# Antibody side chains at the surface of ThiS

A glutamate on a helical stretch of ThiS, a sulfur carrier protein from Bacillales, lay at the centre of the site studied here, flanked by serines and loop leucines. The binder was an antibody Fv, with residues numbered sequentially along each chain. Every structure and binding outcome described here was predicted by computation, and none was measured.

Target sequence: MELIINGEKIRIPADESTVTGLLQHFNLHQKVVIVELNDEILAKESLSETLLSNGDKVEIVHFVGGG

Starting antibody: VH: EVQLVESGGGLVRPGRSLRLSCTVSGFELEKYGISWVRQAPGKGLEWISFIRSKFFGGTKEYAASVKGRFTISRDDSKNIAYLQMNSLKTEDTAVYYCTRMVFSHRGGSYYYYMNVWGQGTTVTVSS VL: DIQMTQSPSSLSASVGDRVTITCRTSQDIGTWLAWYQQKPGKAPKLLIFDASRLFTGVPSRFSGSGSGTVFTLTISSLQPEDFAAYYCQQNLGGTFTFGQGTRLEIK

Predicted complex (target, then binder):
């Protein structure tokens, strides 16, 4: 599957079907992030159920938190 | 890997009850909605029930054909969903699948699809 | 309830053929339609969601189109593994109604 992630075309394994799967692929699953899918900010709790498809535009903002 | 395994099927007489279980592994049940879909011998697919994740209120939906007789439930701490089937009829004879729900999110609305299916458990209702 | 009617109910085709299956709905459902594939003795698999979006891992020979009340699933070059039953499914209107299915068989 090919996505536009933070402005760049990136090929992702075909078994990553959800936003949570995408975050796990980048080792961001346990980080505090904001995800925007096709210009719509997603609720954190919806990430596991949110489908991705070829050509989707994903913006991931990773906050470096104290701690 | 992601799996759903149905159990509890069998042969029962009309009017009796049966409880199906859907045991999940490879993911946290609490993060997903679950549906039950059945398929009578030689027939097509029939959706029968859906339970949302707790983030979406844990709300339940039923097909008219089973409403009032079947109850869907979930125990997220055990990673098991259930289908309680009361007052069984011969027309309830089918393979019963549990499915993990995902959605397309557009314009603030959630449209659900069934992305992972179990292998099914057979319920036969016969006198 | 939203009624879903597939045509044809069964179809015979050869490897390499282009196949089109139609799903008609009793009311406008926008693009909120999915297609599933079910091989004999197996659970169904999701192919297409939102009428035209290909689910991850599904071969590109599968495509979906349509909106409103008429939808199509197309297989551009039929492969041996594509002989199966195909179901459309709507998720609008509070229920998840399936079409009656289309059986695709080898000629």
């Amino acid at each position: 599957m090919e996505l536009i992630i933070n402005g760049e075309k990136i090929r992702i394994p075909a078994d990553e079907s959800t936003v949570t799967g995408l975050l796990q692929h980048f080792n961001l699953h346990q980080k505090v992030v904001i995800v925007e899918l096709n210009d719509e900010i997603l609720a954190k709790e919806s990430l596991s159920e949110t489908l991705l498809s070829n050509g989707d535009k994903v913006e991931i903002v990773h906050f470096v938190g104290g701690g | 890997e992601v799996q759903l395994v149905e159990s509890g099927g069998g042969l029962v007489r009309p009017g009796r009850s049966l409880r199906l279980s859907c045991t999940v592994s490879g993911f946290e049940l609490e993060k997903y909605g679950i549906s039950w879909v059945r398929q009578a011998p030689g027939k097509g697919l029939e959706w029968i029930s859906f339970i949302r994740s707790k983030f979406f209120g844990g709300t339940k939906e039923y097909a008219a054909s089973v409403k009032g007789r079947f109850t869907i439930s979930r125990d997220d701490s055990k990673n098991i969903a259930y289908l309680q089937m009361n007052s069984l009829k011969t027309e309830d004879t089918a393979v019963y699948y549990c499915t993990r729900m995902v959605f397309s999110h557009r314009g603030g609305s959630y449209y659900y699809y069934m992305n992972v299916w179990g292998q099914g458990t057979t319920v036969t209702v016969s006198s | 309830d939203i009624q879903m009617t597939q045509s044809p109910s069964s179809l015979s085709a050869s490897v390499g053929d282009r196949v089109t299956i139609t799903c008609r709905t009793s009311q406008d459902i926008g693009t909120w339609l999915a297609w599933y594939q079910q091989k004999p003795g197996k659970a169904p698999k999701l192919l297409i969601f939102d009428a035209s979006r290909l689910f991850t891992g599904v071969p590109s020979r599968f495509s979906g189109s349509g909106s409103g009340t008429v939808f199509t699933l197309t297989i551009s070059s039929l492969q041996p593994e594509d002989f199966a039953a195909y179901y459309c499914q709507q998720n609008l209107g509070g229920t998840f109604t399936f079409g009656q299915g289309t059986r695709l068989e080898i000629k």

In the starting model, heavy-chain CDR-H1 met the target's S48 and central E49, while CDR-H2 reached E45. CDR-H3 ran along target E49 to L51 and extended to E40 and L42. The light chain covered target A14, S17, L51 and S53. Each design was made from, and compared with, the best design so far.

## 1. Heavy-chain F103→V

The first edit shrank heavy-chain F103, which packed against target S46, E49 and T50 and formed backbone hydrogen bonds with E49 and L51. The variant was a poorer predicted binder and was discarded. It could not be placed reliably on the target, perhaps because valine is too short to cover the surface beneath the ring.

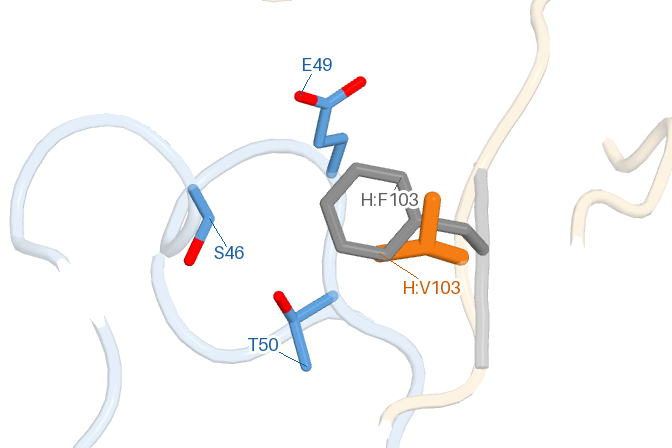
Heavy-chain F103→V beside target S46, E49 and T50, with the old side chain gray, the new one orange and target residues blue. These views use one predicted model apiece and draw its polar contacts as dashes; the description keeps to bonds found in a majority of the models.

## 2. Light-chain R53→K

Light-chain R53, in CDR-L2, lay against target S53, hydrogen-bonded to it and formed a salt bridge with D56. Lysine outperformed arginine in silico, making this the best design so far. It retained only the packing on target S53, while the hydrogen bond to target E40 from heavy-chain G108 gave way to one from heavy-chain H105. These contacts did not explain the gain.

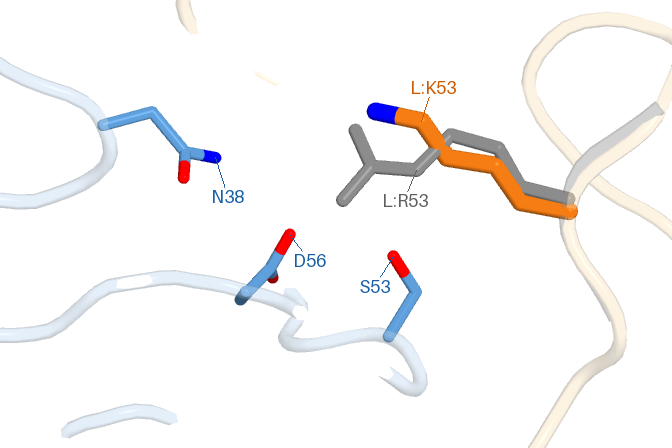
Light-chain R53→K with target N38, S53 and D56.

## 3. Heavy-chain K31→E, F103→H and H105→V

Heavy-chain K31 had touched target S48 and bonded to it through its backbone, F103 had covered S46, E49 and T50, and H105 had bonded to E40 and rested on L42. Together the edits were predicted to be deleterious and were dropped. No dependable binding mode emerged. A more polar central ring or added negative charge near an acidic surface might have contributed.

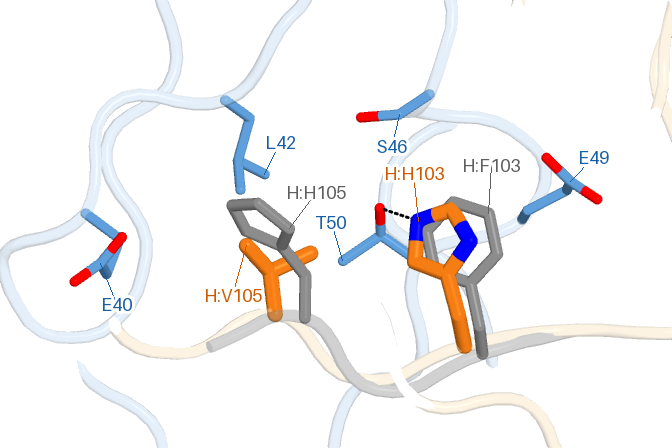
Heavy-chain F103→H and H105→V with target E40, L42, S46, E49 and T50.

## 4. Heavy-chain Y32→K, F103→Y and H105→P

Heavy-chain Y32, which packed on target S48 and E49 and bonded to the S48 backbone, was replaced along with F103 over T50 and H105 beside E40. The design underperformed badly in silico and was set aside. Its position on the target was uncertain. Proline restricts the backbone and could have distorted CDR-H3, although the edits could not be separated.

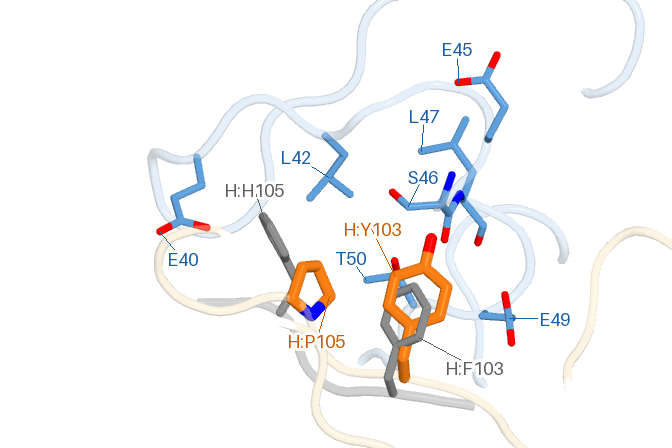
Heavy-chain F103→Y and H105→P, laid onto the earlier design's pose, near target E40, L42, S46, E49 and T50.

## 5. Heavy-chain H105→V

This edit alone removed the heavy-chain imidazole that bonded to target E40 and packed on E40 and L42. It was predicted to be roughly neutral and was not adopted. Valine only grazed target E40 and T50, but the heavy-chain G108 backbone regained its bond to E40, possibly compensating for the loss.

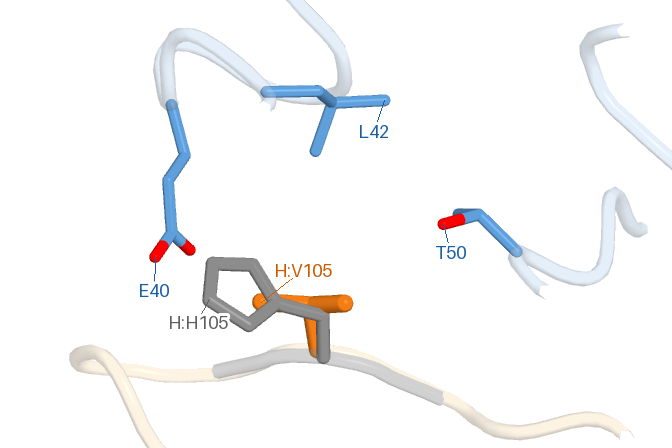
Heavy-chain H105→V with target E40, L42 and T50.

## 6. Heavy-chain F55→G, H105→V and N115→G

Heavy-chain F55 had rested on target E45, H105 had engaged E40 and L42, and N115 had brushed S17. The combination was a far better predicted binder and became the best design so far.

Heavy-chain V105 now packed on target L42, a natural nonpolar pairing, and heavy-chain G108 again bonded to E40. Heavy-chain G55 scarcely reached E45, and G115 made no lasting contact. Heavy-chain K31 lost its packing on target S48, Y32 its bond to S48, and V102 its packing on E49. Since H105→V alone had been neutral, the gain probably required one or both glycines, which may have let the loops settle more comfortably.

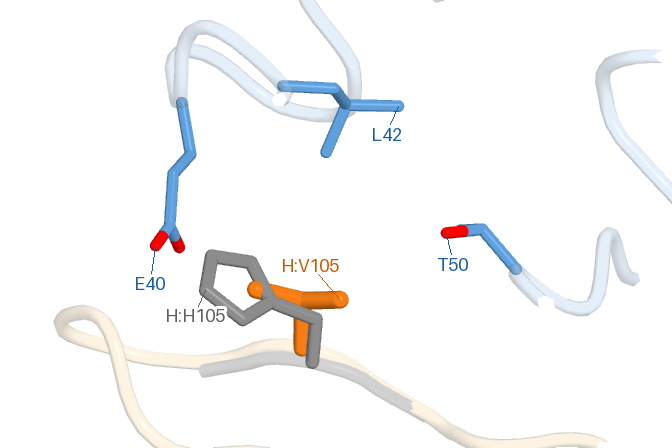
Heavy-chain H105→V, one of this design's edits, with target E40, L42 and T50.

## 7. Heavy-chain K31→Y, G55→F and G107→D

The backbones of heavy-chain K31 and G107 bonded to target S48 and E40, respectively, while G55 lay at the edge of E45. Replacing all three was predicted to be strongly deleterious, and the edits were abandoned. No reliable complex was obtained. An aspartate beside target E40 would invite repulsion, but the added rings might also have been responsible.

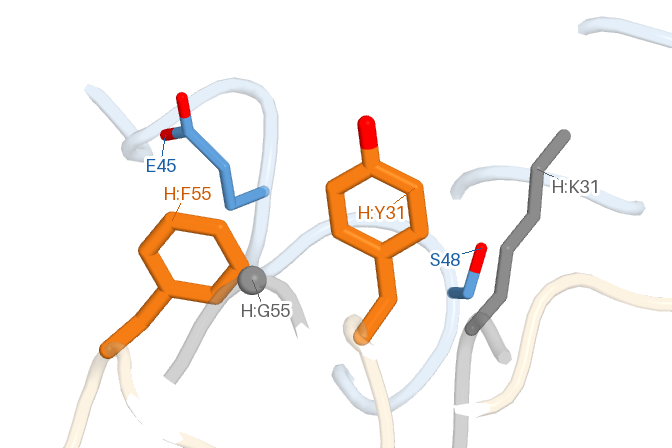
Heavy-chain K31→Y and G55→F with target E45 and S48.

## 8. Heavy-chain K31→E, Y32→V and F103→A

These edits altered the heavy-chain residues facing target S48 and E49 and removed the ring over S46, E49 and T50. The resulting design underperformed in silico and was not kept.

Heavy-chain E31 bonded to and packed on target S48, and V32 still touched S48 and E49. Heavy-chain A103 kept the backbone bonds but lost the packing. New hydrogen bonds ran from heavy-chain R100, Y110 and Y112 to target S48, S46 and E49, respectively. They apparently did not offset what was lost, plausibly the ring's coverage.

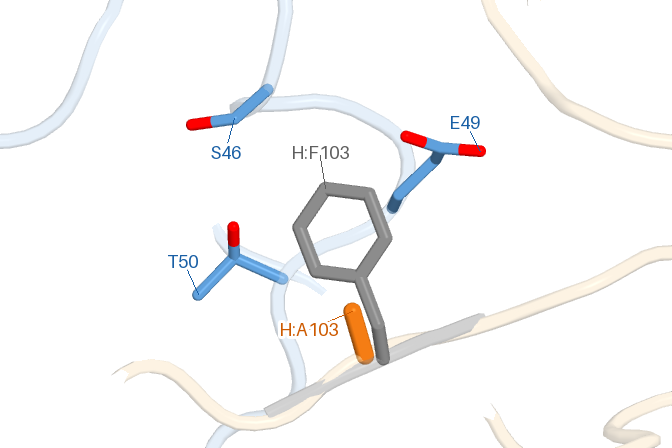
Heavy-chain F103→A with target S46, E49 and T50.

## 9. Heavy-chain G33→S and F103→Y, light-chain F55→L

Heavy-chain G33 bonded through its backbone to target E49, heavy-chain F103 packed on that same glutamate and its neighbours, and light-chain F55 lay on target L51. The variant was a much poorer predicted binder and was rejected. Its placement was unresolved. Added bulk around target E49 or reduced cover of L51 could each have mattered.

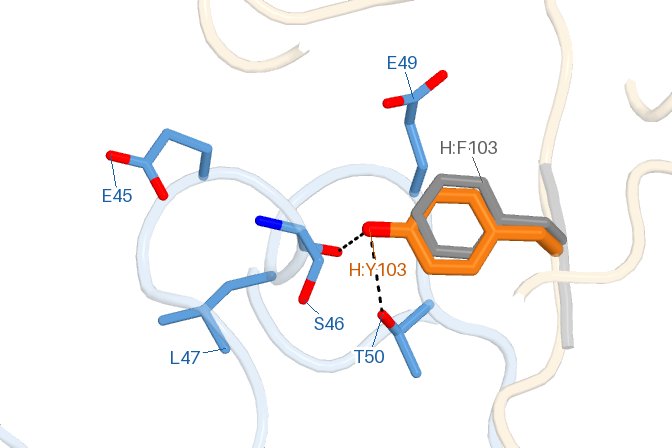
Heavy-chain F103→Y with target E45, S46, L47, E49 and T50.

## 10. Heavy-chain F103→H

Here the heavy-chain ring over target S46, E49 and T50 was the only thing changed. The edit was predicted to be deleterious, so phenylalanine stayed. Histidine preserved the packing and backbone bonds and even added a hydrogen bond to target T50. A smaller, polar ring costs more to strip of water, which may have outweighed that bond.

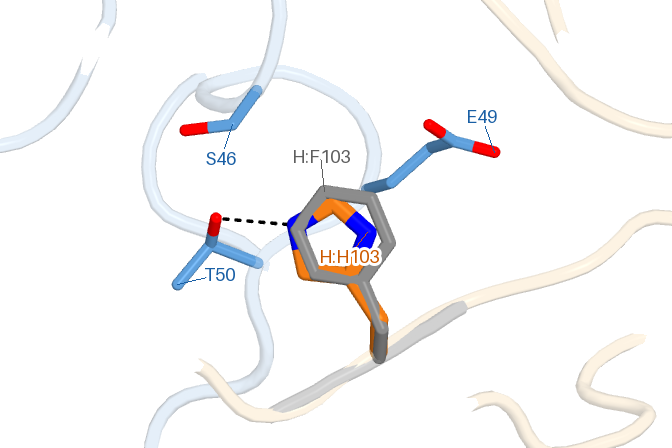
Heavy-chain F103→H with target S46, E49 and T50.

## 11. Heavy-chain V102→Y

Heavy-chain V102, which packed on target L51, was enlarged to tyrosine. This gave a poorer predicted binder, and valine was retained. Tyrosine touched target T18 as well as L51, so lost contact was not the explanation. The larger ring may have crowded its surroundings.

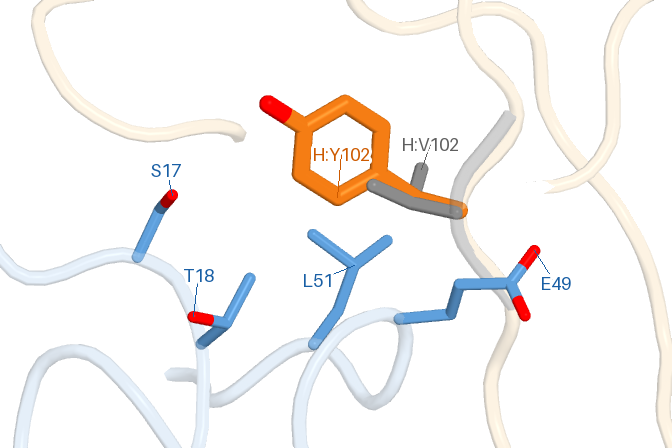
Heavy-chain V102→Y with target S17, T18, E49 and L51.

## 12. Heavy-chain G33→R, S53→K and F56→S

Heavy-chain G33 bonded to target E49, heavy-chain S53 lightly touched it, and heavy-chain F56 packed on target E45 and S46. The design fell far behind the best design so far in silico and was discarded. The model found no convincing arrangement. Although positive charges might seem suited to these glutamates, the long side chains may not have fitted, and an aromatic contact was removed too.

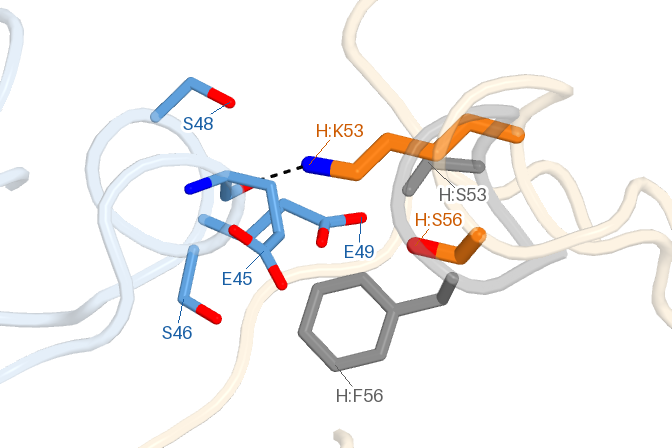
Heavy-chain F56→S and S53→K with target E45, S46, S48 and E49.

## 13. Light-chain N91→A

Light-chain N91, in CDR-L3, had no persistent contact with the target. Its replacement was predicted to be beneficial and was carried into the new best design so far. Alanine made no steady contact either, but light-chain F55 gained packing on target S17. The effect was presumably indirect, perhaps through a small adjustment between the antibody's chains.

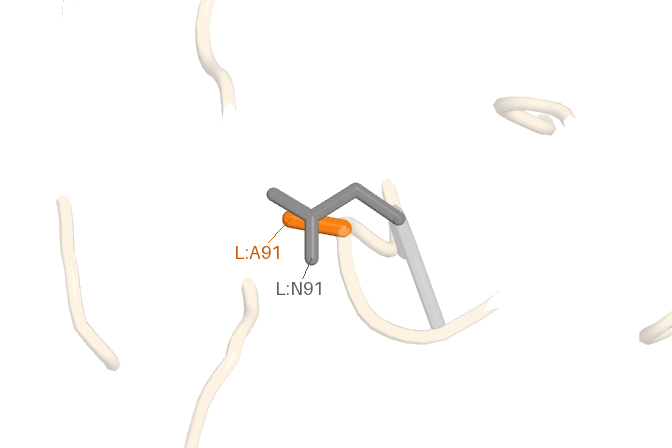
Light-chain N91→A, with no target residue close enough to be drawn.

## 14. Heavy-chain F56→V

This edit isolated the heavy-chain ring lying on target E45 and S46. Valine underperformed by a wide margin in silico and was not retained. The complex could no longer be modelled with confidence, suggesting that a broad side chain was needed here and that F56→S could have contributed to the outcome of design 12.

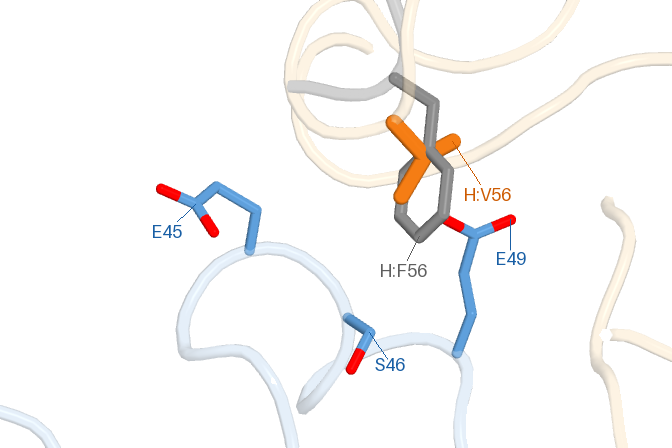
Heavy-chain F56→V with target E45, S46 and E49.

## 15. Heavy-chain G55→H

Heavy-chain G55, only marginally in contact with target E45, received an imidazole ring. The variant was a poorer predicted binder, leaving glycine in place. Histidine packed on target E45, light-chain T56 gained contacts with target D15 and E16, and light-chain G57 formed a backbone bond with A14. The added contacts did not account for the decline, but a preference for glycine's flexibility would fit designs 6 and 7 as well.

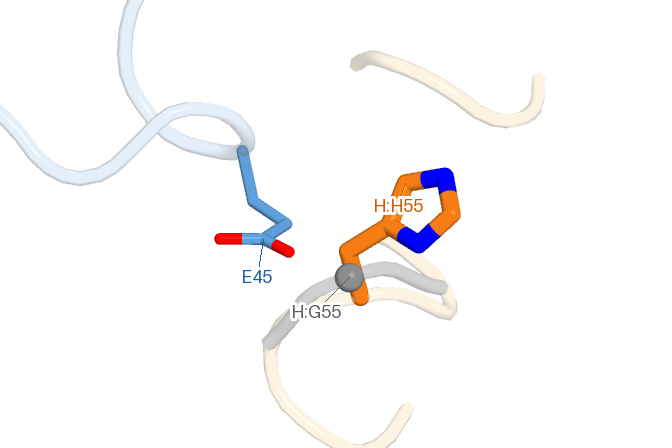
Heavy-chain G55→H with target E45.

## What the predictions favor at this site

The best design overall was design 13, which carried heavy-chain F55→G, H105→V and N115→G with light-chain R53→K and N91→A. It was a far better predicted binder than the starting antibody, and its interface was modelled with confidence.

Final antibody: VH: EVQLVESGGGLVRPGRSLRLSCTVSGFELEKYGISWVRQAPGKGLEWISFIRSKGFGGTKEYAASVKGRFTISRDDSKNIAYLQMNSLKTEDTAVYYCTRMVFSVRGGSYYYYMGVWGQGTTVTVSS VL: DIQMTQSPSSLSASVGDRVTITCRTSQDIGTWLAWYQQKPGKAPKLLIFDASKLFTGVPSRFSGSGSGTVFTLTISSLQPEDFAAYYCQQALGGTFTFGQGTRLEIK

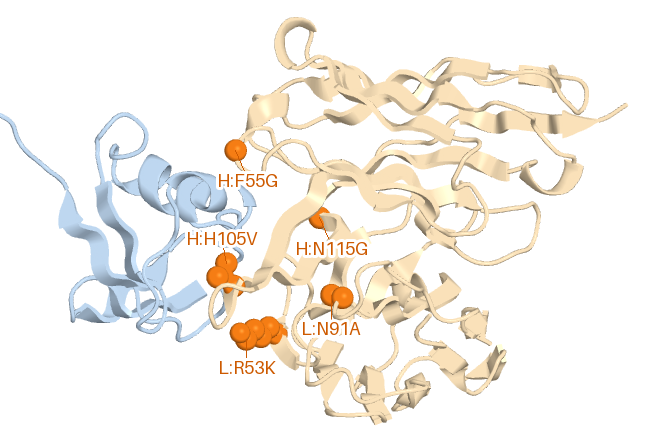
The final complex, with the target pale blue, the binder pale orange and side chains that differ from the start as orange spheres.

The predictions favored phenylalanine at heavy-chain positions 56 and 103, covering target E45, S46, E49 and T50. Target L51 was met by nonpolar and aromatic groups from heavy-chain V102 and Y113 and light-chain F49 and F55. Backbone hydrogen bonds joined heavy-chain K31 to target S48, G33 to E49, F103 to E49 and L51, and G107 and G108 to E40. At the margins, heavy-chain V105 was acceptable against target L42, lysine was preferred to arginine at light-chain 53, and light-chain T56 bonded to target A14. Small residues were favored at heavy-chain 55 and light-chain 91.

The predictions argued against shrinking either heavy-chain phenylalanine, making position 103 polar, or placing a ring at heavy-chain 55 or 102. Replacing heavy-chain G33 or G107 also appeared risky, though this was tested only in combinations. Extra contacts alone did not ensure a better predicted binder, and the models seemed to favor aromatic cover of the helical stretch, supported by compact loops bonding through their backbones.